# Fitting a minibinder to Photosystem II extrinsic protein U

An arginine projects from a helix of our target, Photosystem II extrinsic protein U from Synechocystis sp., offering both a positive charge and a long side chain to lean against.

Target sequence: ELNAVDAKLTTDFGQKIDLNNSDIRDFRGLRGFYPNLASEIIKNAPYDTVEEVLDIPGLSETQKSRLEANLGSFTVTEPSIELTSGDDRINPGVY

Starting 69-residue minibinder: QYLSYREIDITFRNFSLIADYLHELGASKAVFETFLDIVFYFVDDNDLEDSPEAVRLLDKIEKYASEAQ

Folding the sequences together gives this model.
């Protein structure tokens, strides 16, 4: 039973989108996120908590509602400098 | 600028036919990923994220991409 709870938590973490490190294309699984809302999320990174994503300025009512509805799909971890600096999460190797 | 309902319908039909053709030709995963992006941008730029046609089209292209090499 403890193992079942641990397995569920591990699966949930493995399925969540990391607001600080995930590639923009990982947002395709959330309706209405890719590419524009996902781009805004990445441009306003990093976050210390998932809820900080709601503070992004300039979002439409629909975009804010989508963030609110999908907070359970997100996690935050320490930003990786090697793989996820700014624009590289959006368009790696492209100008 | 807004596309008309007719132009949106025609575009979705053309995307679906292109997807089927690429699938018949055995197009690579990379080709499907590029096409998927094109369709995502179209859907997002026109606020069509909740359209049943858009959902069905994206689902089909993603399926073809998963089957491709």
């Amino acid at each position: 039973e403890l193992n079942a709870v641990d397995a569920k938590l591990t699966t949930d973490f493995g399925q969540k989108i990391d607001l600080n490190n995930s590639d923009i294309r990982d947002f395709r699984g959330l309706r209405g996120f890719y590419p524009n809302l996902a781009s805004e999320i990445i441009k306003n990174a990093p976050y210390d908590t998932v809820e900080e994503v709601l503070d992004i300025p300039g979002l439409s009512e629909t975009q804010k509602s989508r963030l609110e509805a999908n907070l359970g799909s997100f996690t935050v971890t320490e930003p990786s400098i090697e793989l996820t600096s700014g624009d590289d999460r959006i368009n790696p190797g492209v100008y | 600028q807004y596309l008309s309902y007719r132009e949106i319908d025609i575009t979705f039909r053309n995307f679906s036919l292109i997807a089927d053709y690429l699938h018949e030709l055995g197009a690579s995963k990379a080709v499907f990923e590029t096409f998927l992006d094109i369709v995502f941008y179209f859907v997002d730029d026109n606020d069509l994220e909740d359209s049943p046609e858009a959902v069905r089209l994206l689902d089909k292209i993603e399926k073809y991409a998963s089957e491709a090499q």

All structures here are predicted, and every binding verdict is computed from them rather than measured.

That arginine is target R28, and the binder's second helix runs past it and target Y34, P35 and N36. Each step changes the parent sequence, the best design so far, and changes carry forward only where stated.

## The second helix and the loop beyond

Q: What do E24R and F40Y do together? Binder E24 has no lasting target contact, while F40 rests against target R28 and Y34.

A: The pair is predicted to be neutral. R24 stays off the target, Y40 keeps both neighbours, and binder D50 loses its salt bridge to target R66.

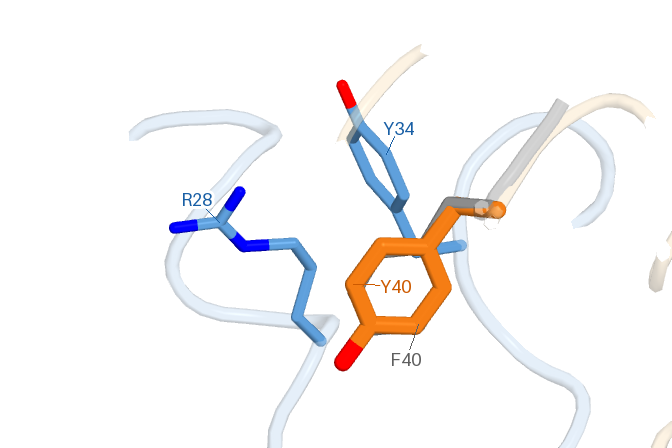
F40Y beside target R28 and Y34, with the old side chain gray, the new one orange and target residues blue. Only one of the repeated predictions is pictured each time, with dashes for its possible hydrogen bonds; a bond that most other predictions lack is treated as absent in the text.

Q: What about E33D with E49P? Binder E33 forms a salt bridge with target R28, and loop residue E49 lies against target G32.

A: Computed binding goes down sharply. The model cannot place the binder reliably, and this step cannot separate the two changes.

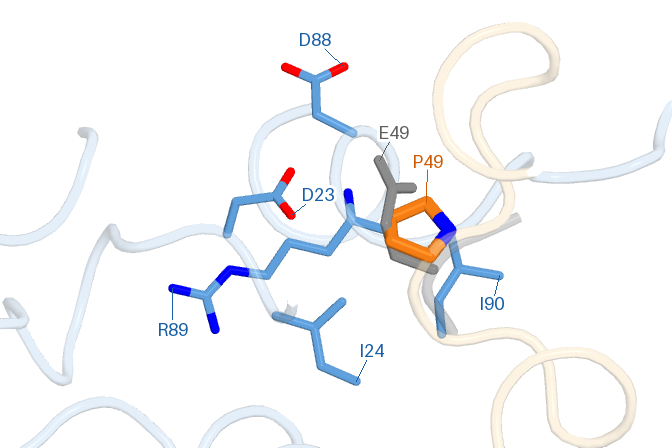
E49P near target D23, I24 and R89, with the old binder overlaid on the new pose.

Q: How does E33Y fare, replacing the acid paired with target R28?

A: It is predicted to be deleterious. Y33 only grazes target R28 and Y95. Binder A30 and T34 gain contacts with Y95, apparently too little to replace the salt bridge.

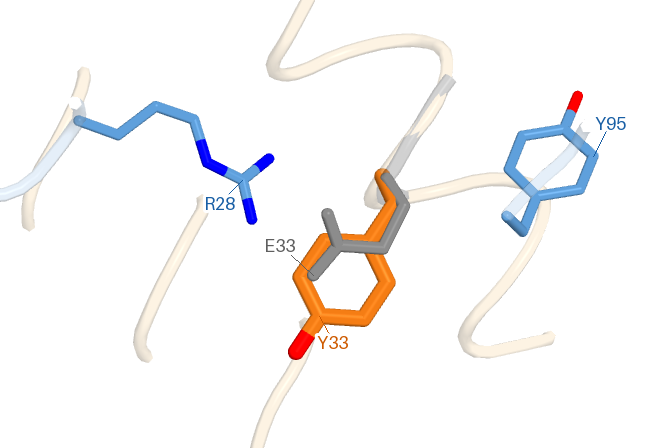
E33Y with target R28 and Y95.

Q: Binder Y41 leans on target Y34 and P35. What follows from Y41I?

A: Computed binding holds about level. I41 keeps only P35, while binder T34 reaches target Y95 and binder E49 reaches target R31. The ring may be dispensable.

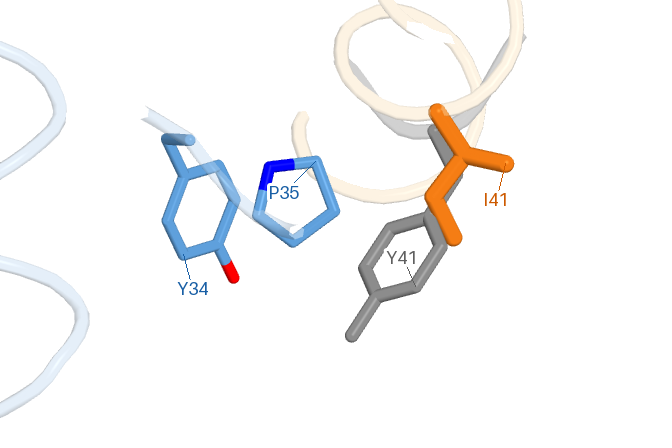
Y41I with target Y34 and P35.

Q: What does E49P do alone, at the contact with target G32?

A: The prediction is neutral. Proline still meets G32, suggesting that this contact needs no charge. Binder D47 gains a salt bridge to target R66, and binder V55 settles against target R31.

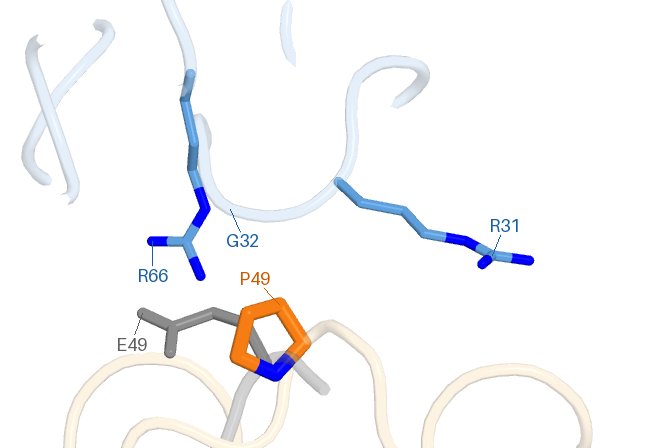
E49P with target R31, G32 and R66.

Q: And E33D alone, shortening the acid that meets target R28?

A: The design is less likely to bind, by the model, though the drop is smaller than with E49P alongside. D33 bridges to target R25 and R28, so the contacts do not explain the loss.

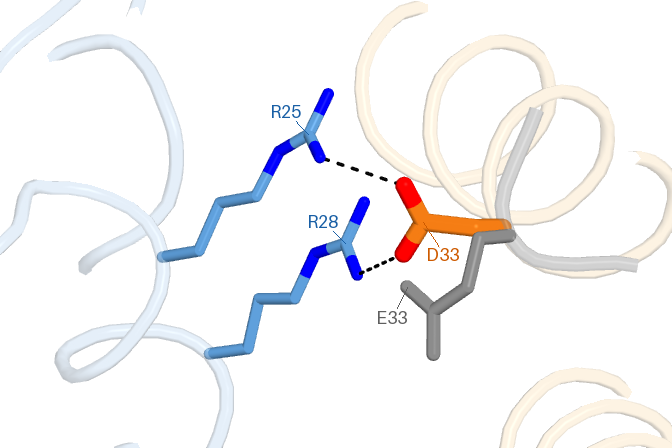
E33D with target R25 and R28.

Q: What if F40Y alone adds a hydroxyl to the ring against target R28 and Y34?

A: Computed binding goes down. Y40 adds a hydrogen bond to the R28 backbone, and binder V55 and D59 engage target R31, gains that leave the decline unexplained.

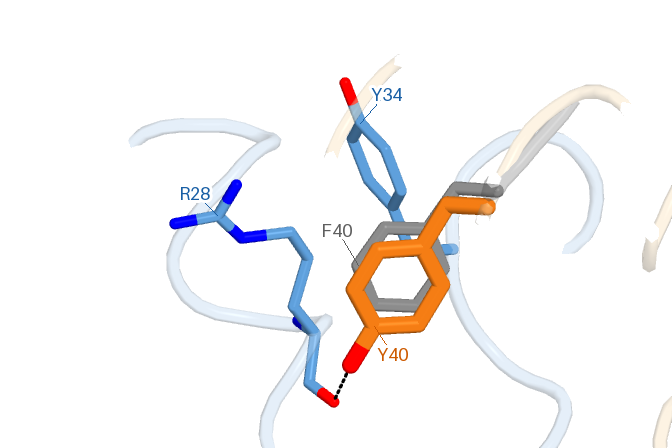
F40Y with target R28 and Y34.

Q: E49R reverses the charge beside target G32. What happens?

A: It is predicted to be strongly deleterious, with no dependable placement of the binder. Repulsion from target R31 and R66 is a plausible cause.

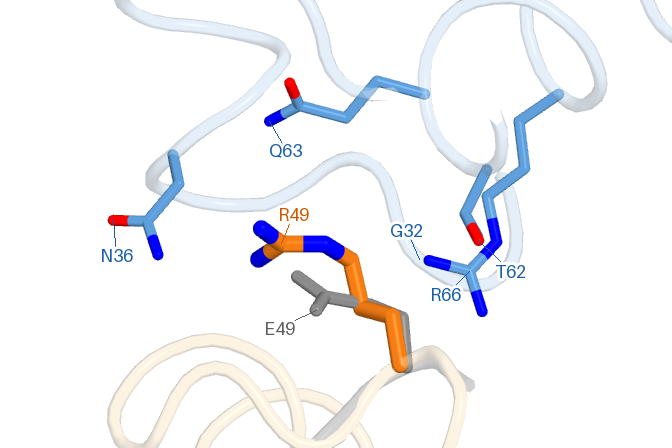
E49R near target G32, N36 and R66, with the old binder overlaid on the new pose.

## The third helix

Q: What comes of D9R with V55I? Binder D9 lacks a steady partner on the target, and V55 just brushes target R31.

A: Predicted binding is essentially unchanged. R9 stays unengaged, I55 sits against R31, and binder K63 forms a salt bridge with target E1.

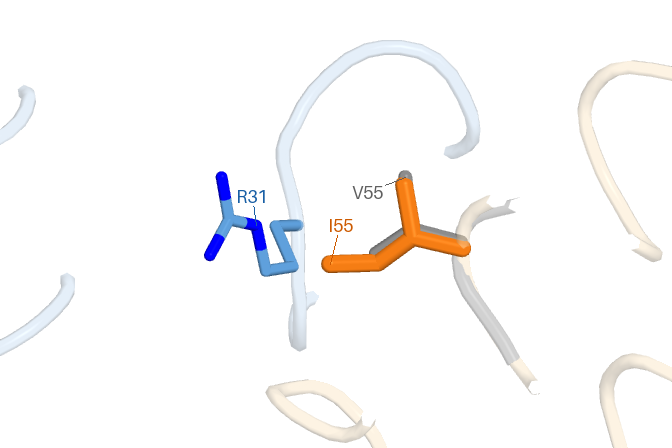
V55I by target R31, with the old binder overlaid on the new pose.

Q: How does V55I do alone, at that light contact with target R31?

A: Computed binding goes up slightly, and I55 enters the parent sequence. The extra carbon may suit the arginine's hydrocarbon stem, although the contact remains faint.

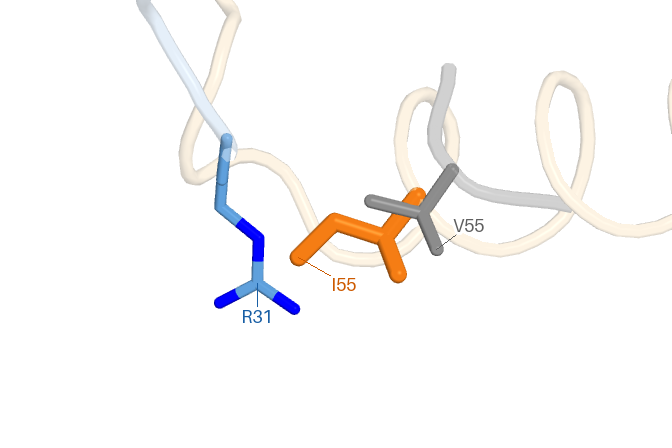
V55I with target R31.

Q: Binder A65 makes no regular target contact. What does A65L do?

A: It is predicted to be slightly beneficial and is kept. L65 also stays clear of the target, so any benefit is presumably indirect, perhaps through the binder's own packing.

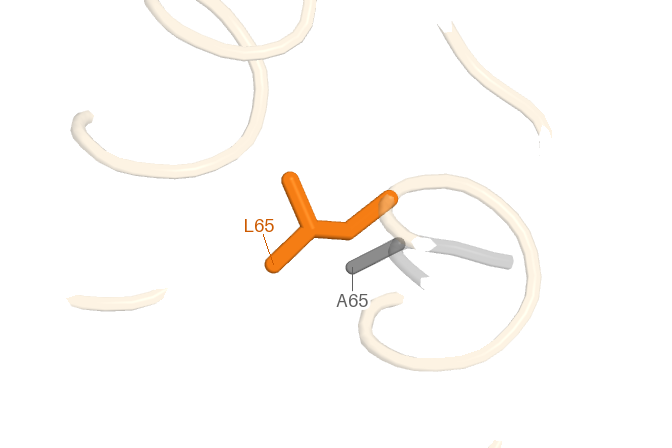
A65L, with no target residue near enough to draw.

## Around target R28 and Y34

Q: What if E33W and E49T replace the acids that meet target R28 and G32, respectively?

A: The design is far less likely to bind, by the model, and its position becomes uncertain. Losing the E33 salt bridge may contribute, but neither change is isolated.

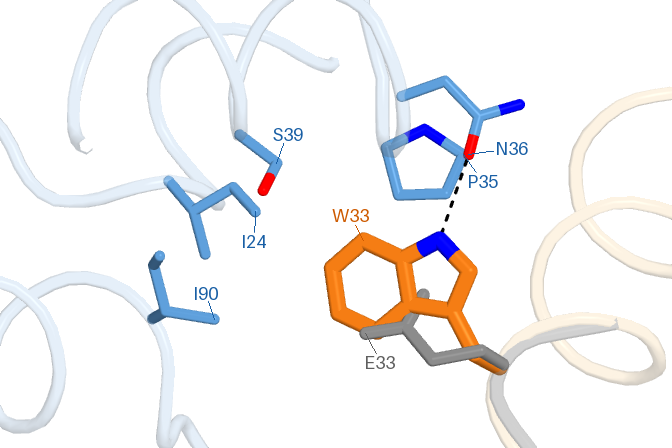
E33W near target I24, P35 and N36, with the old binder overlaid on the new pose.

Q: Binder D37 pairs with target R28 and hydrogen-bonds to target Y34, and binder F40 touches both. How do D37Q and F40M fare?

A: Computed binding falls steeply, leaving no trustworthy pose. Removing a charge and a ring together probably undermines the hold on both target residues.

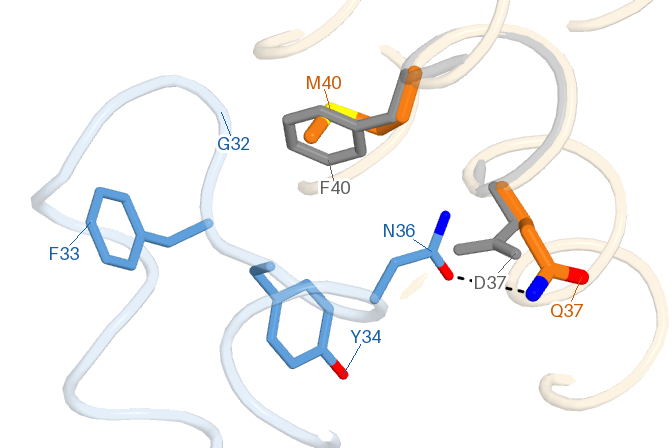
D37Q and F40M near target G32, F33, Y34 and N36, with the old binder overlaid on the new pose.

Q: What about F40Y with L65R? Binder F40 lies against target R28 and Y34, while L65 has no stable target contact.

A: The pair is predicted to be deleterious. Y40 keeps its neighbours, but R65 brings positive charge near R28, and binder D37 loses its salt bridge there. Repulsion is possible, though F40Y itself could account for the drop.

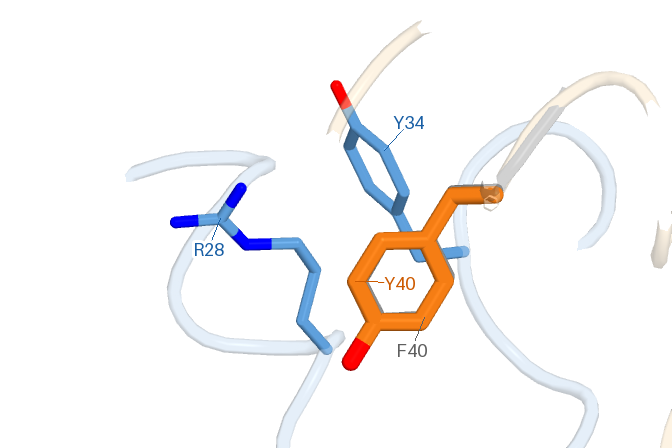
F40Y with target R28 and Y34.

Q: With I55 and L65 in place, what does F40Y alone do at the contact with target R28 and Y34?

A: Computed binding again goes down. The ring's contacts persist, while binder I55 slips from target R31, perhaps reflecting a small shift in pose.

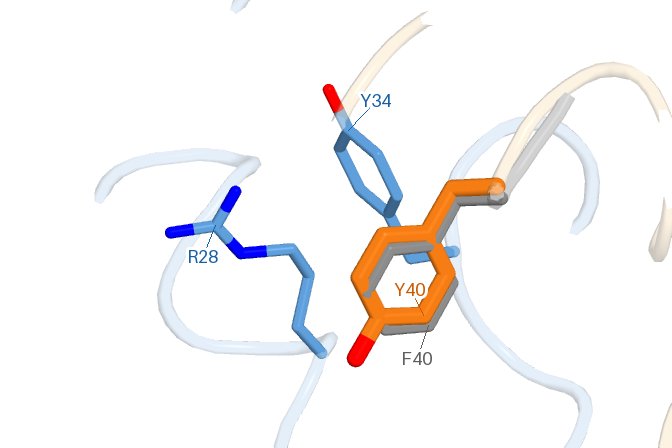
F40Y beside target R28 and Y34.

## The first helix

Q: Binder I10 has no consistent target contact. What follows from I10E?

A: Binding becomes less likely, by the model. E10 stays off the target, yet binder D44 loses its hydrogen bond to the target N36 backbone, and binder D50 its bridge to target R66. Binder D37 and Y41 pick up target V94 and Y95, respectively. A charge here may disturb how the binder's helices pack.

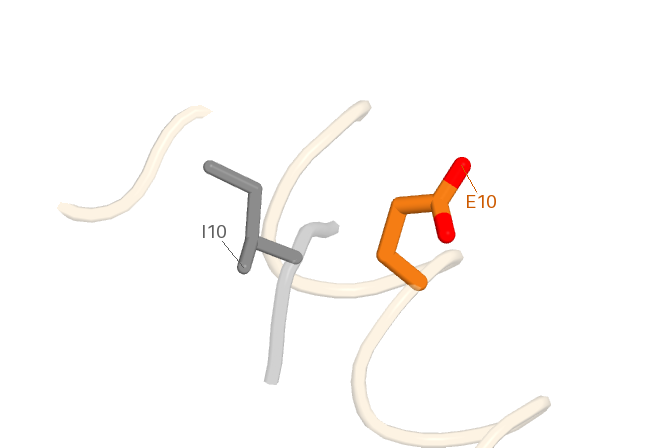
I10E, with no target residue near enough to draw.

## The aromatic pair and its neighbours

Q: Binder Y41 now rests on target P35. What does Y41F do?

A: It is predicted to be neutral. F41 touches target Y34 and P35, and binder E49 pairs with target R66. The hydroxyl seems to matter little.

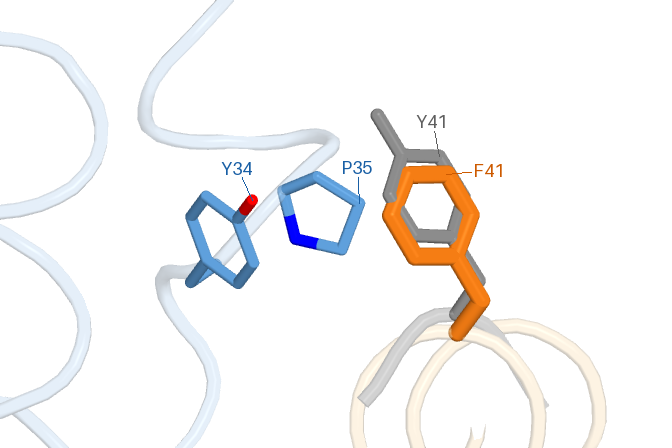
Y41F with target Y34 and P35.

Q: How does F40Y combine with E49A? Binder F40 meets target R28 and Y34, and binder E49 meets target G32.

A: Computed binding goes up, and both changes join the parent sequence. Y40 keeps its contacts and hydrogen-bonds to the R28 backbone, while A49 skims target R31, G32 and R66. A smaller loop residue may let the tyrosine settle, but E49A is never tested alone, so the credit belongs to the pair.

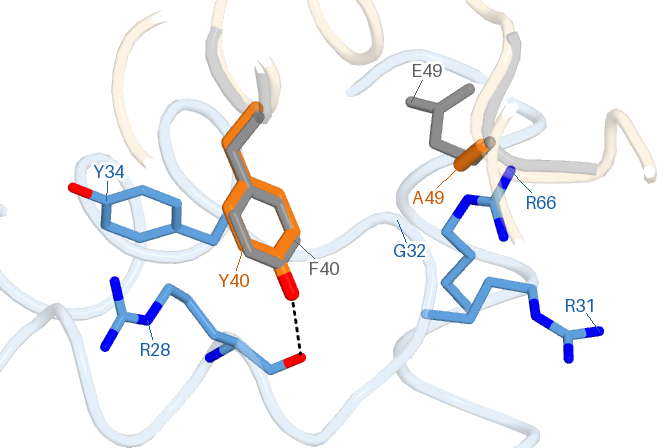
F40Y and E49A with target R28, R31, G32, Y34 and R66.

Q: What about L36W with Y41M? Binder L36 lightly touches target R28, and binder Y41 sits on target P35.

A: The pair is predicted to be strongly deleterious, and no convincing pose emerges. Tryptophan might crowd R28, though the methionine could also be responsible.

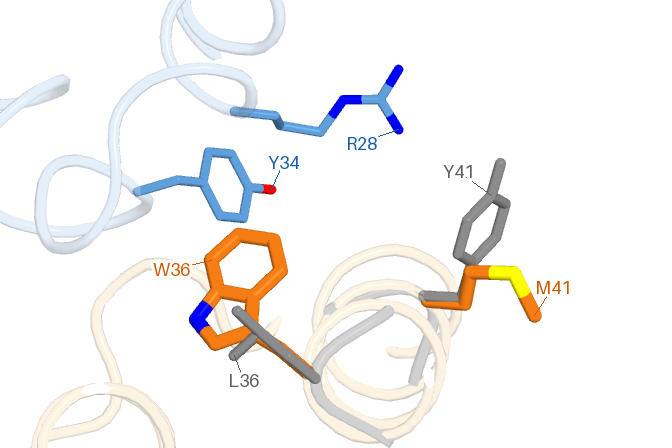
L36W and Y41M near target R28 and Y34, with the old binder overlaid on the new pose.

## The whole interface

The best design carries F40Y, E49A, V55I and A65L: QYLSYREIDITFRNFSLIADYLHELGASKAVFETFLDIVYYFVDDNDLADSPEAIRLLDKIEKYLSEAQ

By the model, it is far more likely to bind than the starting design, and its interface is predicted with moderate confidence.

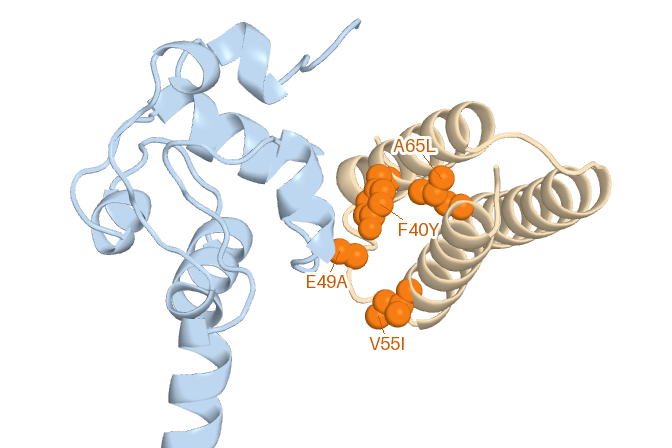
The final complex, with the target pale blue, the binder pale orange and the changed side chains as orange spheres.

The predictions favor acids facing this target's arginines: in the final model, binder E33 pairs with target R28, D37 with target R25, and D50 with target R66. At position 33, glutamate outperforms both aspartate and tyrosine. Binder D37 and D44 also supply hydrogen bonds to target Y34 and N36, respectively.

For packing, they favor a ring at binder position 40 against target R28 and Y34, with tyrosine coming out ahead only alongside A49. Binder position 41, on target P35, accepts tyrosine, phenylalanine or isoleucine. Binder I55, by target R31, and L65, off the interface, each bring a slight predicted gain.

The model argues against arginine at binder position 49, an acid in place of I10, and the combinations D37Q with F40M and L36W with Y41M. Positive charge close to the target's arginines looks best avoided.